# Mutating an antibody Fv against a ribbon-helix-helix protein

The target was a ribbon-helix-helix domain-containing protein from Pseudomonadota.

Target sequence: MKSPVVKRSIVIAGHKTSVSLEDQFWDALKEIAANRRSTLSEIVASIDSGRNQGNLSSAIRLYVLAHYRNPPNSRDTMEHVERHAPARSTVA

Starting Fv, numbered sequentially along each chain: VH: QVQLQQSGPRLVRPSQTLSLTCAISGDSVTNSDIFWSWIRQSPSRGLEWLGRTLYYQKWFNDYAVSVKSRITVNPDTSRNQFTLQLNSVTPEDTALYYCARVDLFSSAVEIWGQGTLVTVSS VL: QSALTQPASVSGSPGQSITISCTGTSSEIGGSNRISWYQQHPDKAPKVLLYEVSKRPSGVSSRFSGSKSGNTASLTISGLQAEDQADYHCSSGSFFIPIVFGGGTKLTVL

A model of the two together, with the target as the first chain:
Amino acid sequence: MKSPVVKRSIVIAGHKTSVSLEDQFWDALKEIAANRRSTLSEIVASIDSGRNQGNLSSAIRLYVLAHYRNPPNSRDTMEHVERHAPARSTVA
Amino acid sequence: QVQLQQSGPRLVRPSQTLSLTCAISGDSVTNSDIFWSWIRQSPSRGLEWLGRTLYYQKWFNDYAVSVKSRITVNPDTSRNQFTLQLNSVTPEDTALYYCARVDLFSSAVEIWGQGTLVTVSS
Amino acid sequence: QSALTQPASVSGSPGQSITISCTGTSSEIGGSNRISWYQQHPDKAPKVLLYEVSKRPSGVSSRFSGSKSGNTASLTISGLQAEDQADYHCSSGSFFIPIVFGGGTKLTVL
Repeated sequence: MKSPVVKRSIVIAGHKTSVSLEDQFWDALKEIAANRRSTLSEIVASIDSGRNQGNLSSAIRLYVLAHYRNPPNSRDTMEHVERHAPARSTVA
Repeated sequence: QVQLQQSGPRLVRPSQTLSLTCAISGDSVTNSDIFWSWIRQSPSRGLEWLGRTLYYQKWFNDYAVSVKSRITVNPDTSRNQFTLQLNSVTPEDTALYYCARVDLFSSAVEIWGQGTLVTVSS
Repeated sequence: QSALTQPASVSGSPGQSITISCTGTSSEIGGSNRISWYQQHPDKAPKVLLYEVSKRPSGVSSRFSGSKSGNTASLTISGLQAEDQADYHCSSGSFFIPIVFGGGTKLTVL
């Protein structure tokens, strides 16, 4: 069930930079940016400026995976979008 | 191909710790494309995701809110396996426990272990 | 913890087509392609039938097909056979939300 890596260009501080990511990581990064009211370029620039080693694509993957390490009030936050109050329920 | 073999006790007393082991063959616990996961099944709650571990340059662990205070999932690279530890069990933890190979990209459970029915009772 | 909504049971006769629904939120179903279906025979572990809405793993019959419309995903079984009698589960997942399963559907082949 492997997802292909897609090479993309992004402009950071006026310079083109290449990022190679699977669509799922790219979409996750866009979602994080939207939730923080930031542009994708701003988030990537922050990741790029703060990295100590590795390539930018690797740093982005680590950033996305680490997002769960600071969990929100998770499903309660998501329930603004969705079915029924935040009661935890099982439907048979 | 890839197989998951479960082991561990089938009877646990209330307040004790439930420990289960999942041995992996045909893949590595450090495979960076896989969430190595634990899922349980009971008549009252159906299938319930409990937690996962993933290796990508370092270990990332995530746990279901319902058990987060009591659960640990531990990888063991030397034995190519991962364990579930669930502390302070009650009869509500009685269930059929599965380890699982979950594809990171699709979130599909590609491979299930054979299942271990764990009963929590006095 | 919430669950995706599935009918508790469905039934059909050999040769017929049946559809099992799986309904959730826009973040779970409508806006996600990380939707899977599992078949579970009695006393067996579940087995993946479909992933990413409609994709079949190697070895899964083309009688099983999947689709999504709005916040509802659907599993369709055509040419129903006695061996299709089992429990069927859907799931949704993402990087930010753990896997959520449906409550399950018991399919009876009459």

All structures and binding outcomes here were predicted by computation, not measured.

## VL R34Y

VL R34, in CDR-L1, rested against target Q24. Replacing it with tyrosine ranked worse than the starting sequence. The mutant had no reliably predicted binding mode, leaving the cause unclear.

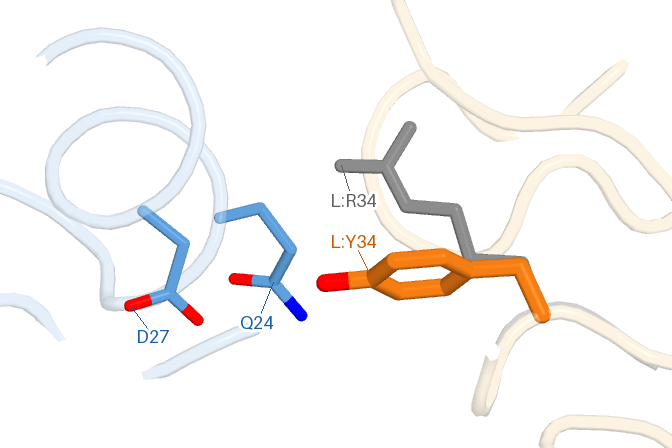
VL R34Y overlaid on the parent complex near target Q24 and D27, with the old side chain gray, the new one orange and target residues blue. Each close-up shows one of several predicted models, with close polar atoms joined by dashes; some don't hold up in repeat predictions, and the text doesn't count them.

## VL E28Q + F95L + I97L

In CDR-L3, VL F95 touched target Q24, F25, A28 and V64, while VL I97 grazed target Y68. VL E28 had no steady partner. The mutant ranked far worse and could not be placed confidently. Disturbing the well-connected VL F95 was a plausible cause, though not an isolated one.

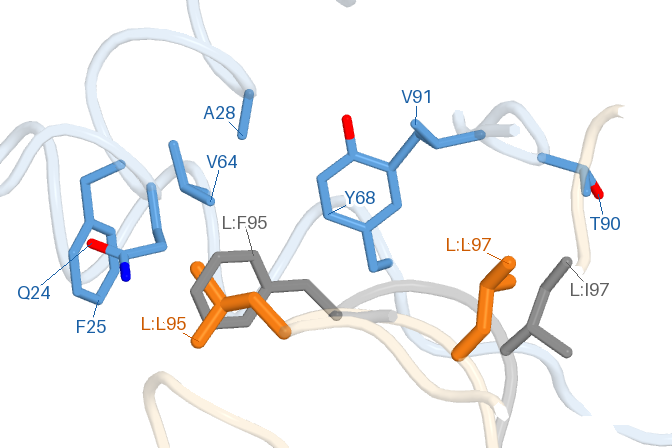
VL F95L and I97L with target Q24, F25, A28, V64 and Y68.

## VH F105Y + VL F96L + VL I97R

VH F105, in CDR-H3, lay against target S3, E22, Q24 and F25. VL F96 touched target A28, and VL I97 brushed target Y68. Predicted to bind more tightly, this mutant became the parent sequence.

The Fv shifted. VH Y105 kept the ring contacts and added a hydrogen bond to target E22, VL L96 met target V64, L65 and Y68, and VL R97 formed a salt bridge with target E31. Any of these could have helped.

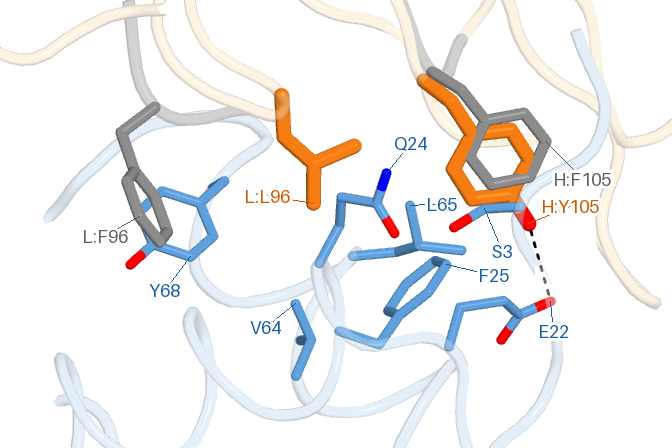
VH F105Y and VL F96L near target E22, F25, V64 and Y68, with the old binder overlaid on the new complex.

## VH L104P + VH Y105H + VL F95R

All three original residues touched target F25, and VH Y105 also hydrogen-bonded to target E22. Predicted binding was far weaker. No dependable complex emerged; proline may have distorted CDR-H3, or arginine may have put a charge on a nonpolar patch.

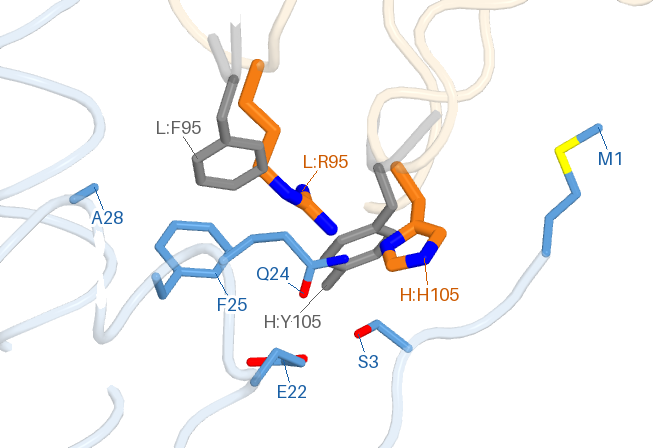
VL F95R and VH Y105H overlaid on the parent complex near target E22, Q24 and F25.

## VH L54Y + Q57T + F60E

These CDR-H2 residues together covered target L62, L65 and A66, with VH Q57 hydrogen-bonded to target S58. The combination ranked far worse, and its placement was uncertain. Glutamate probably suited this hydrophobic helix face poorly, although the other mutations could also have hurt.

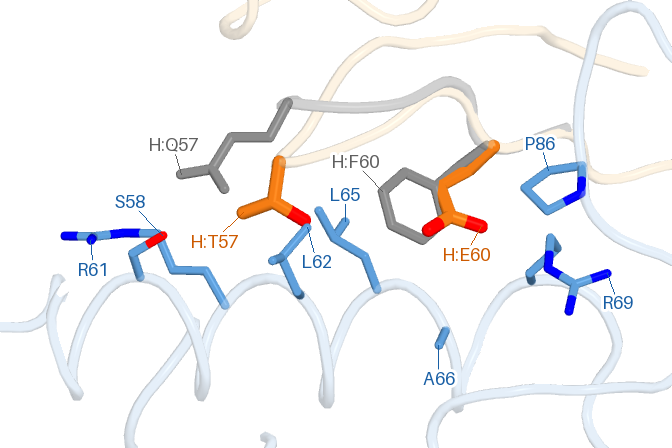
VH F60E and Q57T overlaid on the parent complex near target S58, L62, L65 and A66.

## VH R52Y + Y56L + D103E

VH Y56 lay across target R61, L62 and L65, VH D103 touched target M1, and VH R52 made no consistent contact. This mutant was predicted to bind far more weakly and lacked a convincing orientation. Losing the broad ring of VH Y56 may have contributed.

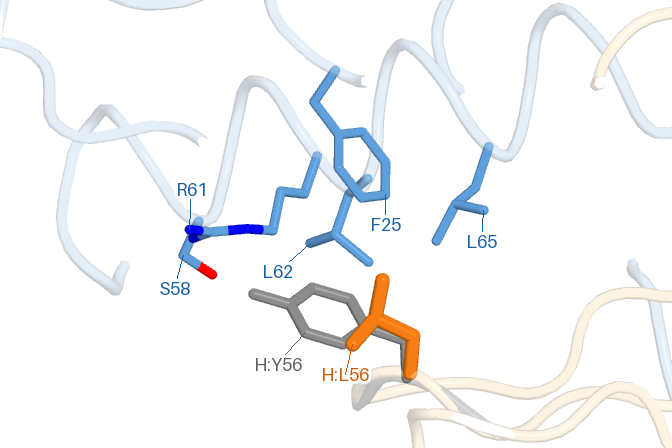
VH Y56L overlaid on the parent complex near target R61, L62 and L65.

## VH D103N

VH D103, in CDR-H3, sat against target M1. Asparagine ranked better and was carried into the parent sequence.

That contact remained as the Fv shifted, bringing framework residues VH W49, D62 and Y63 onto target Y68 at the cost of some CDR contacts. Since the two side chains are similar in size, removing the charge probably favored the rearrangement.

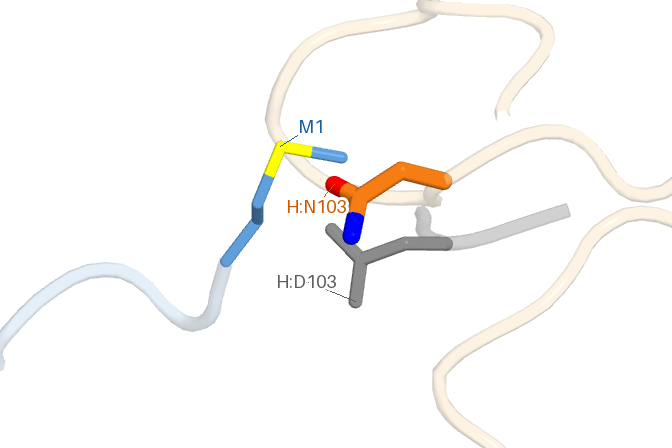
VH D103N beside target M1.

## VH K58Q

VH K58, in CDR-H2, had no stable target contact. With glutamine there, predicted binding weakened. The new side chain reached target L62, but the Fv moved and VH D33 lost its salt bridge to target K2, perhaps outweighing the gain.

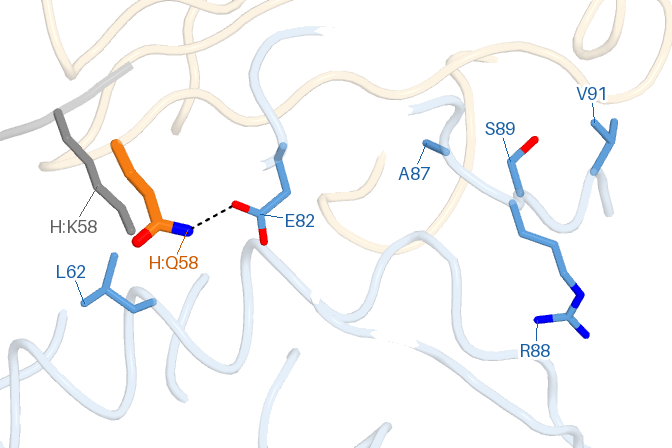
VH K58Q with target L62, E82 and R88.

## VL F95M

VL F95 now touched target Q24, F25 and V64. Methionine ranked about the same, so the parent sequence stayed. It reached the same partners, suggesting that an aromatic ring was dispensable here.

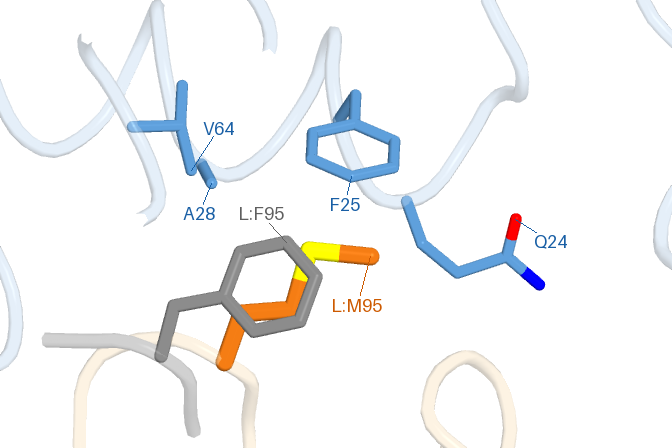
VL F95M with target Q24, F25, A28 and V64.

## VH E110M

VH E110, in CDR-H3, leaned on target M1. Methionine left predicted binding essentially unchanged and was not kept. It retained that contact, while polar links to target K2 and E22 disappeared elsewhere without an evident net cost.

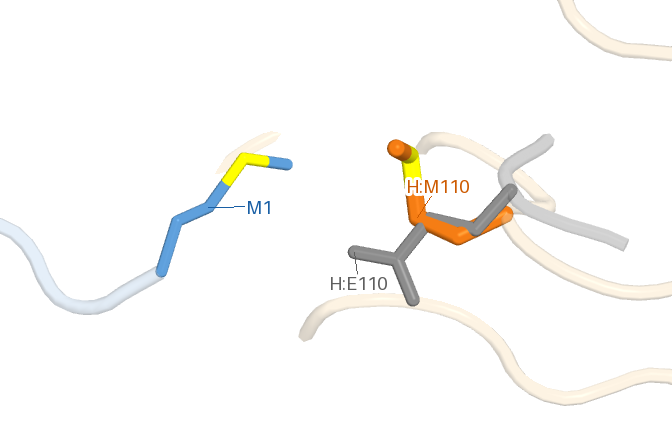
VH E110M beside target M1.

## VH Y56F + N103D + A108D

VH Y56 covered target R61, L62 and L65, while VH N103 touched target M1 and VH A108 only skimmed it. The mutant ranked far worse.

VH F56 kept its partners, VH D103 hydrogen-bonded to the target M1 backbone, and VH D108 found no steady contact. The Fv shifted, losing the salt bridge to target K2 and framework packing against target Y68. Added negative charge in CDR-H3 may have been responsible.

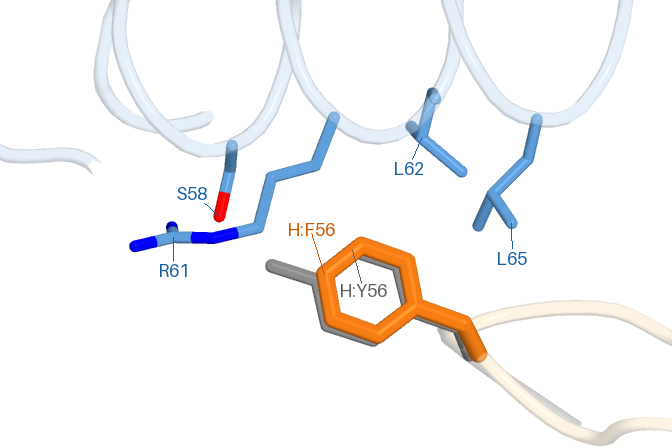
VH Y56F with target S58, R61, L62 and L65.

## VH K58Y + VH F60K + VL Y51F

VH F60 covered target L62, L65 and A66, framework residue VL Y51 touched target M1, and VH K58 had no regular partner. Predicted binding fell sharply, with no trustworthy complex. Charge at VH position 60 was again a suspect.

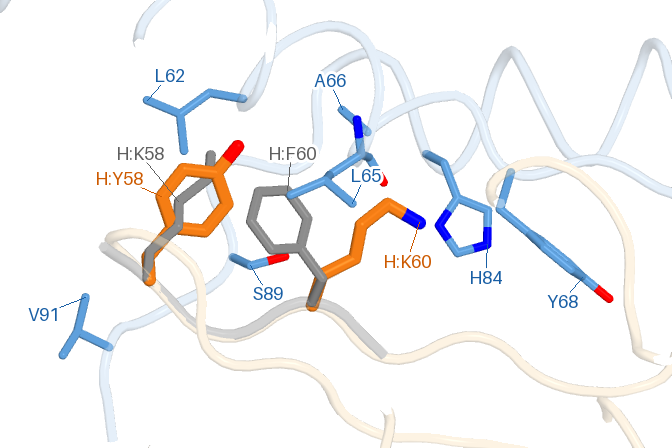
VH F60K and K58Y overlaid on the parent complex near target L62, L65 and A66.

## VH L54D + VH Y105R + VL L96F

VH L54 touched target L65, and VH Y105 engaged target K2, S3, E22 and Q24. VL L96 now sat among target A28, E31, I32 and H67. The result ranked far worse and could not be positioned reliably. Either new charge, or crowding by phenylalanine, might have disrupted packing.

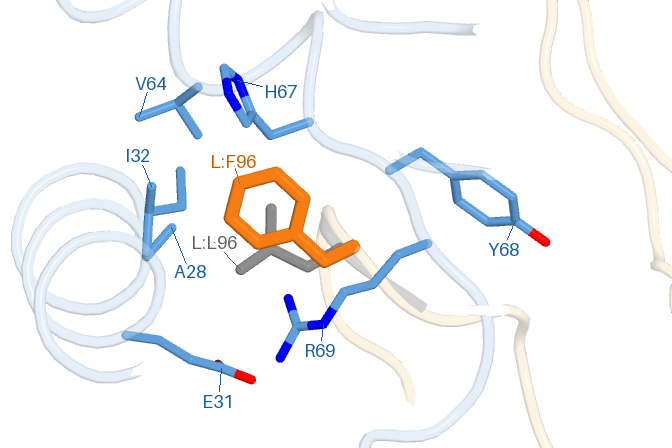
VL L96F overlaid on the parent complex near target A28, E31, I32 and H67.

## VH F35L

VH F35, in CDR-H1, made only glancing contact with target L65. Leucine ranked worse. That contact faded, the Fv shifted, and the VH framework lost its hold on target Y68, suggesting that the ring had helped set the binding orientation.

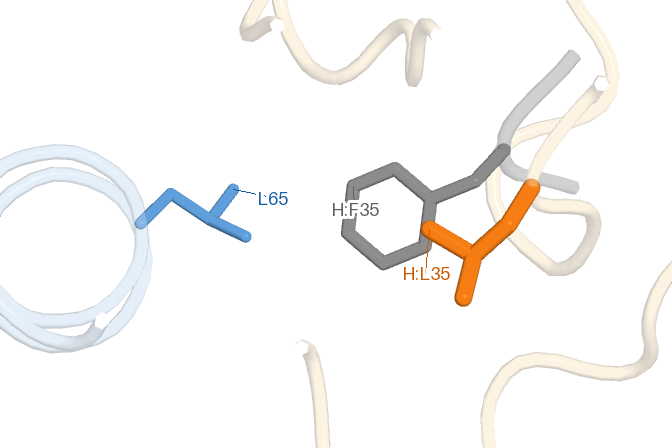
VH F35L near target L65.

## VH Q57W + VH N61Q + VL E52S

VH Q57 hydrogen-bonded to target S58 and touched target L62. VH N61 had no lasting contact, and VL E52 grazed target S3 and Q24. Much weaker binding was predicted, with no well-defined complex. Tryptophan may have been too bulky to replace the hydrogen-bonding glutamine.

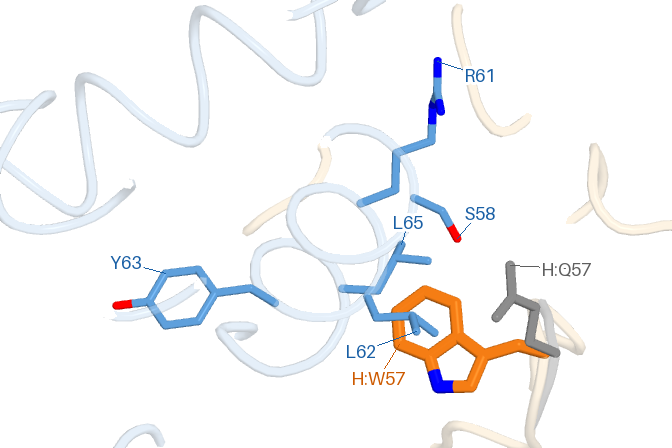
VH Q57W overlaid on the parent complex near target S58, R61 and L62.

## VH K58Q + VL R34Y + VL F95I

VH K58 lacked a steady partner, VL R34 touched target Q24, and VL F95 met target Q24, F25 and V64. This combination ranked better and became the parent sequence.

VL Y34 hydrogen-bonded to target D27 and the target Q24 backbone, VL I95 added target L65 to its partners, and VH Q58 just brushed target L62. VH Y105 regained target F25 but lost its hydrogen bond to target E22.

VH K58Q and VL R34Y had each ranked worse alone, the latter in the starting sequence, so context probably mattered. VL F95I was never tested alone and could not be given sole credit.

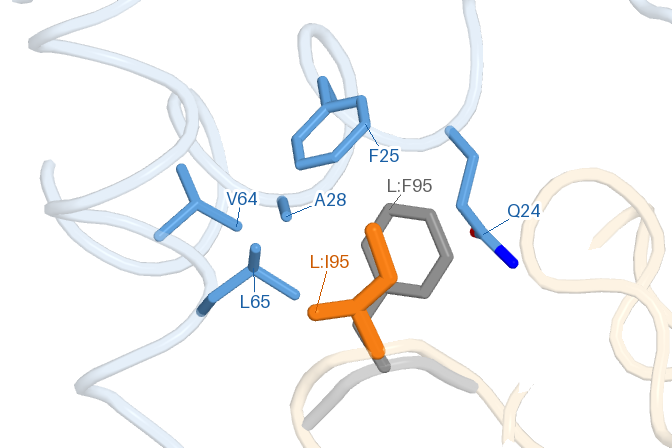
VL F95I with target Q24, F25, V64 and L65.

## VL R97K

VL R97 formed a salt bridge with target E31. Lysine ranked about level and was not adopted. It preserved the bridge, suggesting that either positive side chain could serve.

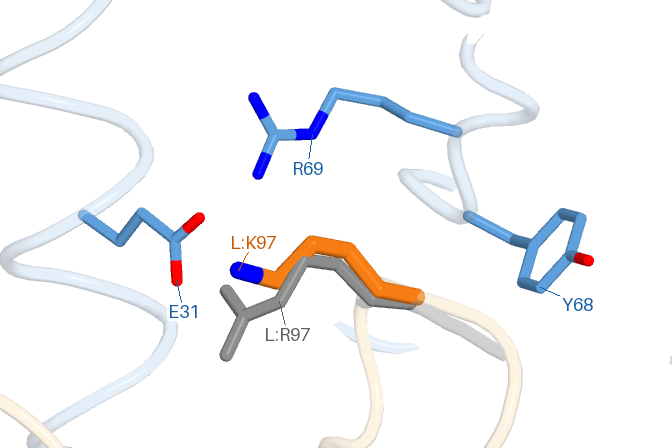
VL R97K near target E31, Y68 and R69, with the old binder overlaid on the new complex.

## The best design and what the predictions favored

The best design carried VH K58Q + D103N + F105Y and VL R34Y + F95I + F96L + I97R. It ranked far better than the start and had a confidently predicted interface.

Final sequence: VH: QVQLQQSGPRLVRPSQTLSLTCAISGDSVTNSDIFWSWIRQSPSRGLEWLGRTLYYQQWFNDYAVSVKSRITVNPDTSRNQFTLQLNSVTPEDTALYYCARVNLYSSAVEIWGQGTLVTVSS VL: QSALTQPASVSGSPGQSITISCTGTSSEIGGSNYISWYQQHPDKAPKVLLYEVSKRPSGVSSRFSGSKSGNTASLTISGLQAEDQADYHCSSGSILRPIVFGGGTKLTVL

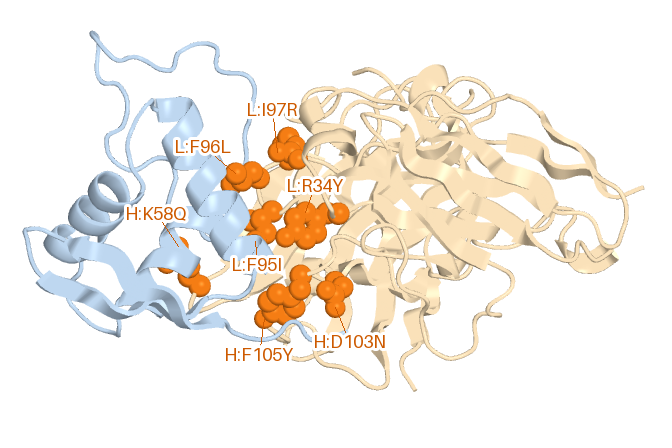
The final complex, with the target pale blue, the binder pale orange and side chains that differ from the start as orange spheres.

The predictions favored hydrophobic cover over the helix face around target L62 and L65, supplied by VH F35, L54, Y56 and F60. Target F25 took aliphatic and aromatic partners in VH L104, VH Y105 and VL I95, while VL L96 fitted beside target A28 and I32. Framework contact with target Y68 also accompanied better ranking.

Around that core, the preferred design placed neutral VH N103 at target M1, hydrogen-bonding VH Q57 and VL Y34 at target S58 and D27, acidic VH D33 at target K2, and a positive charge at VL position 97 opposite target E31.

The predictions disfavored shrinking VH F35 to leucine. They also disfavored combinations that put charge at VH positions 54, 60, 105 or 108 or VL position 95, proline at VH 104, or tryptophan at VH 57, although none of those mutations was tested alone.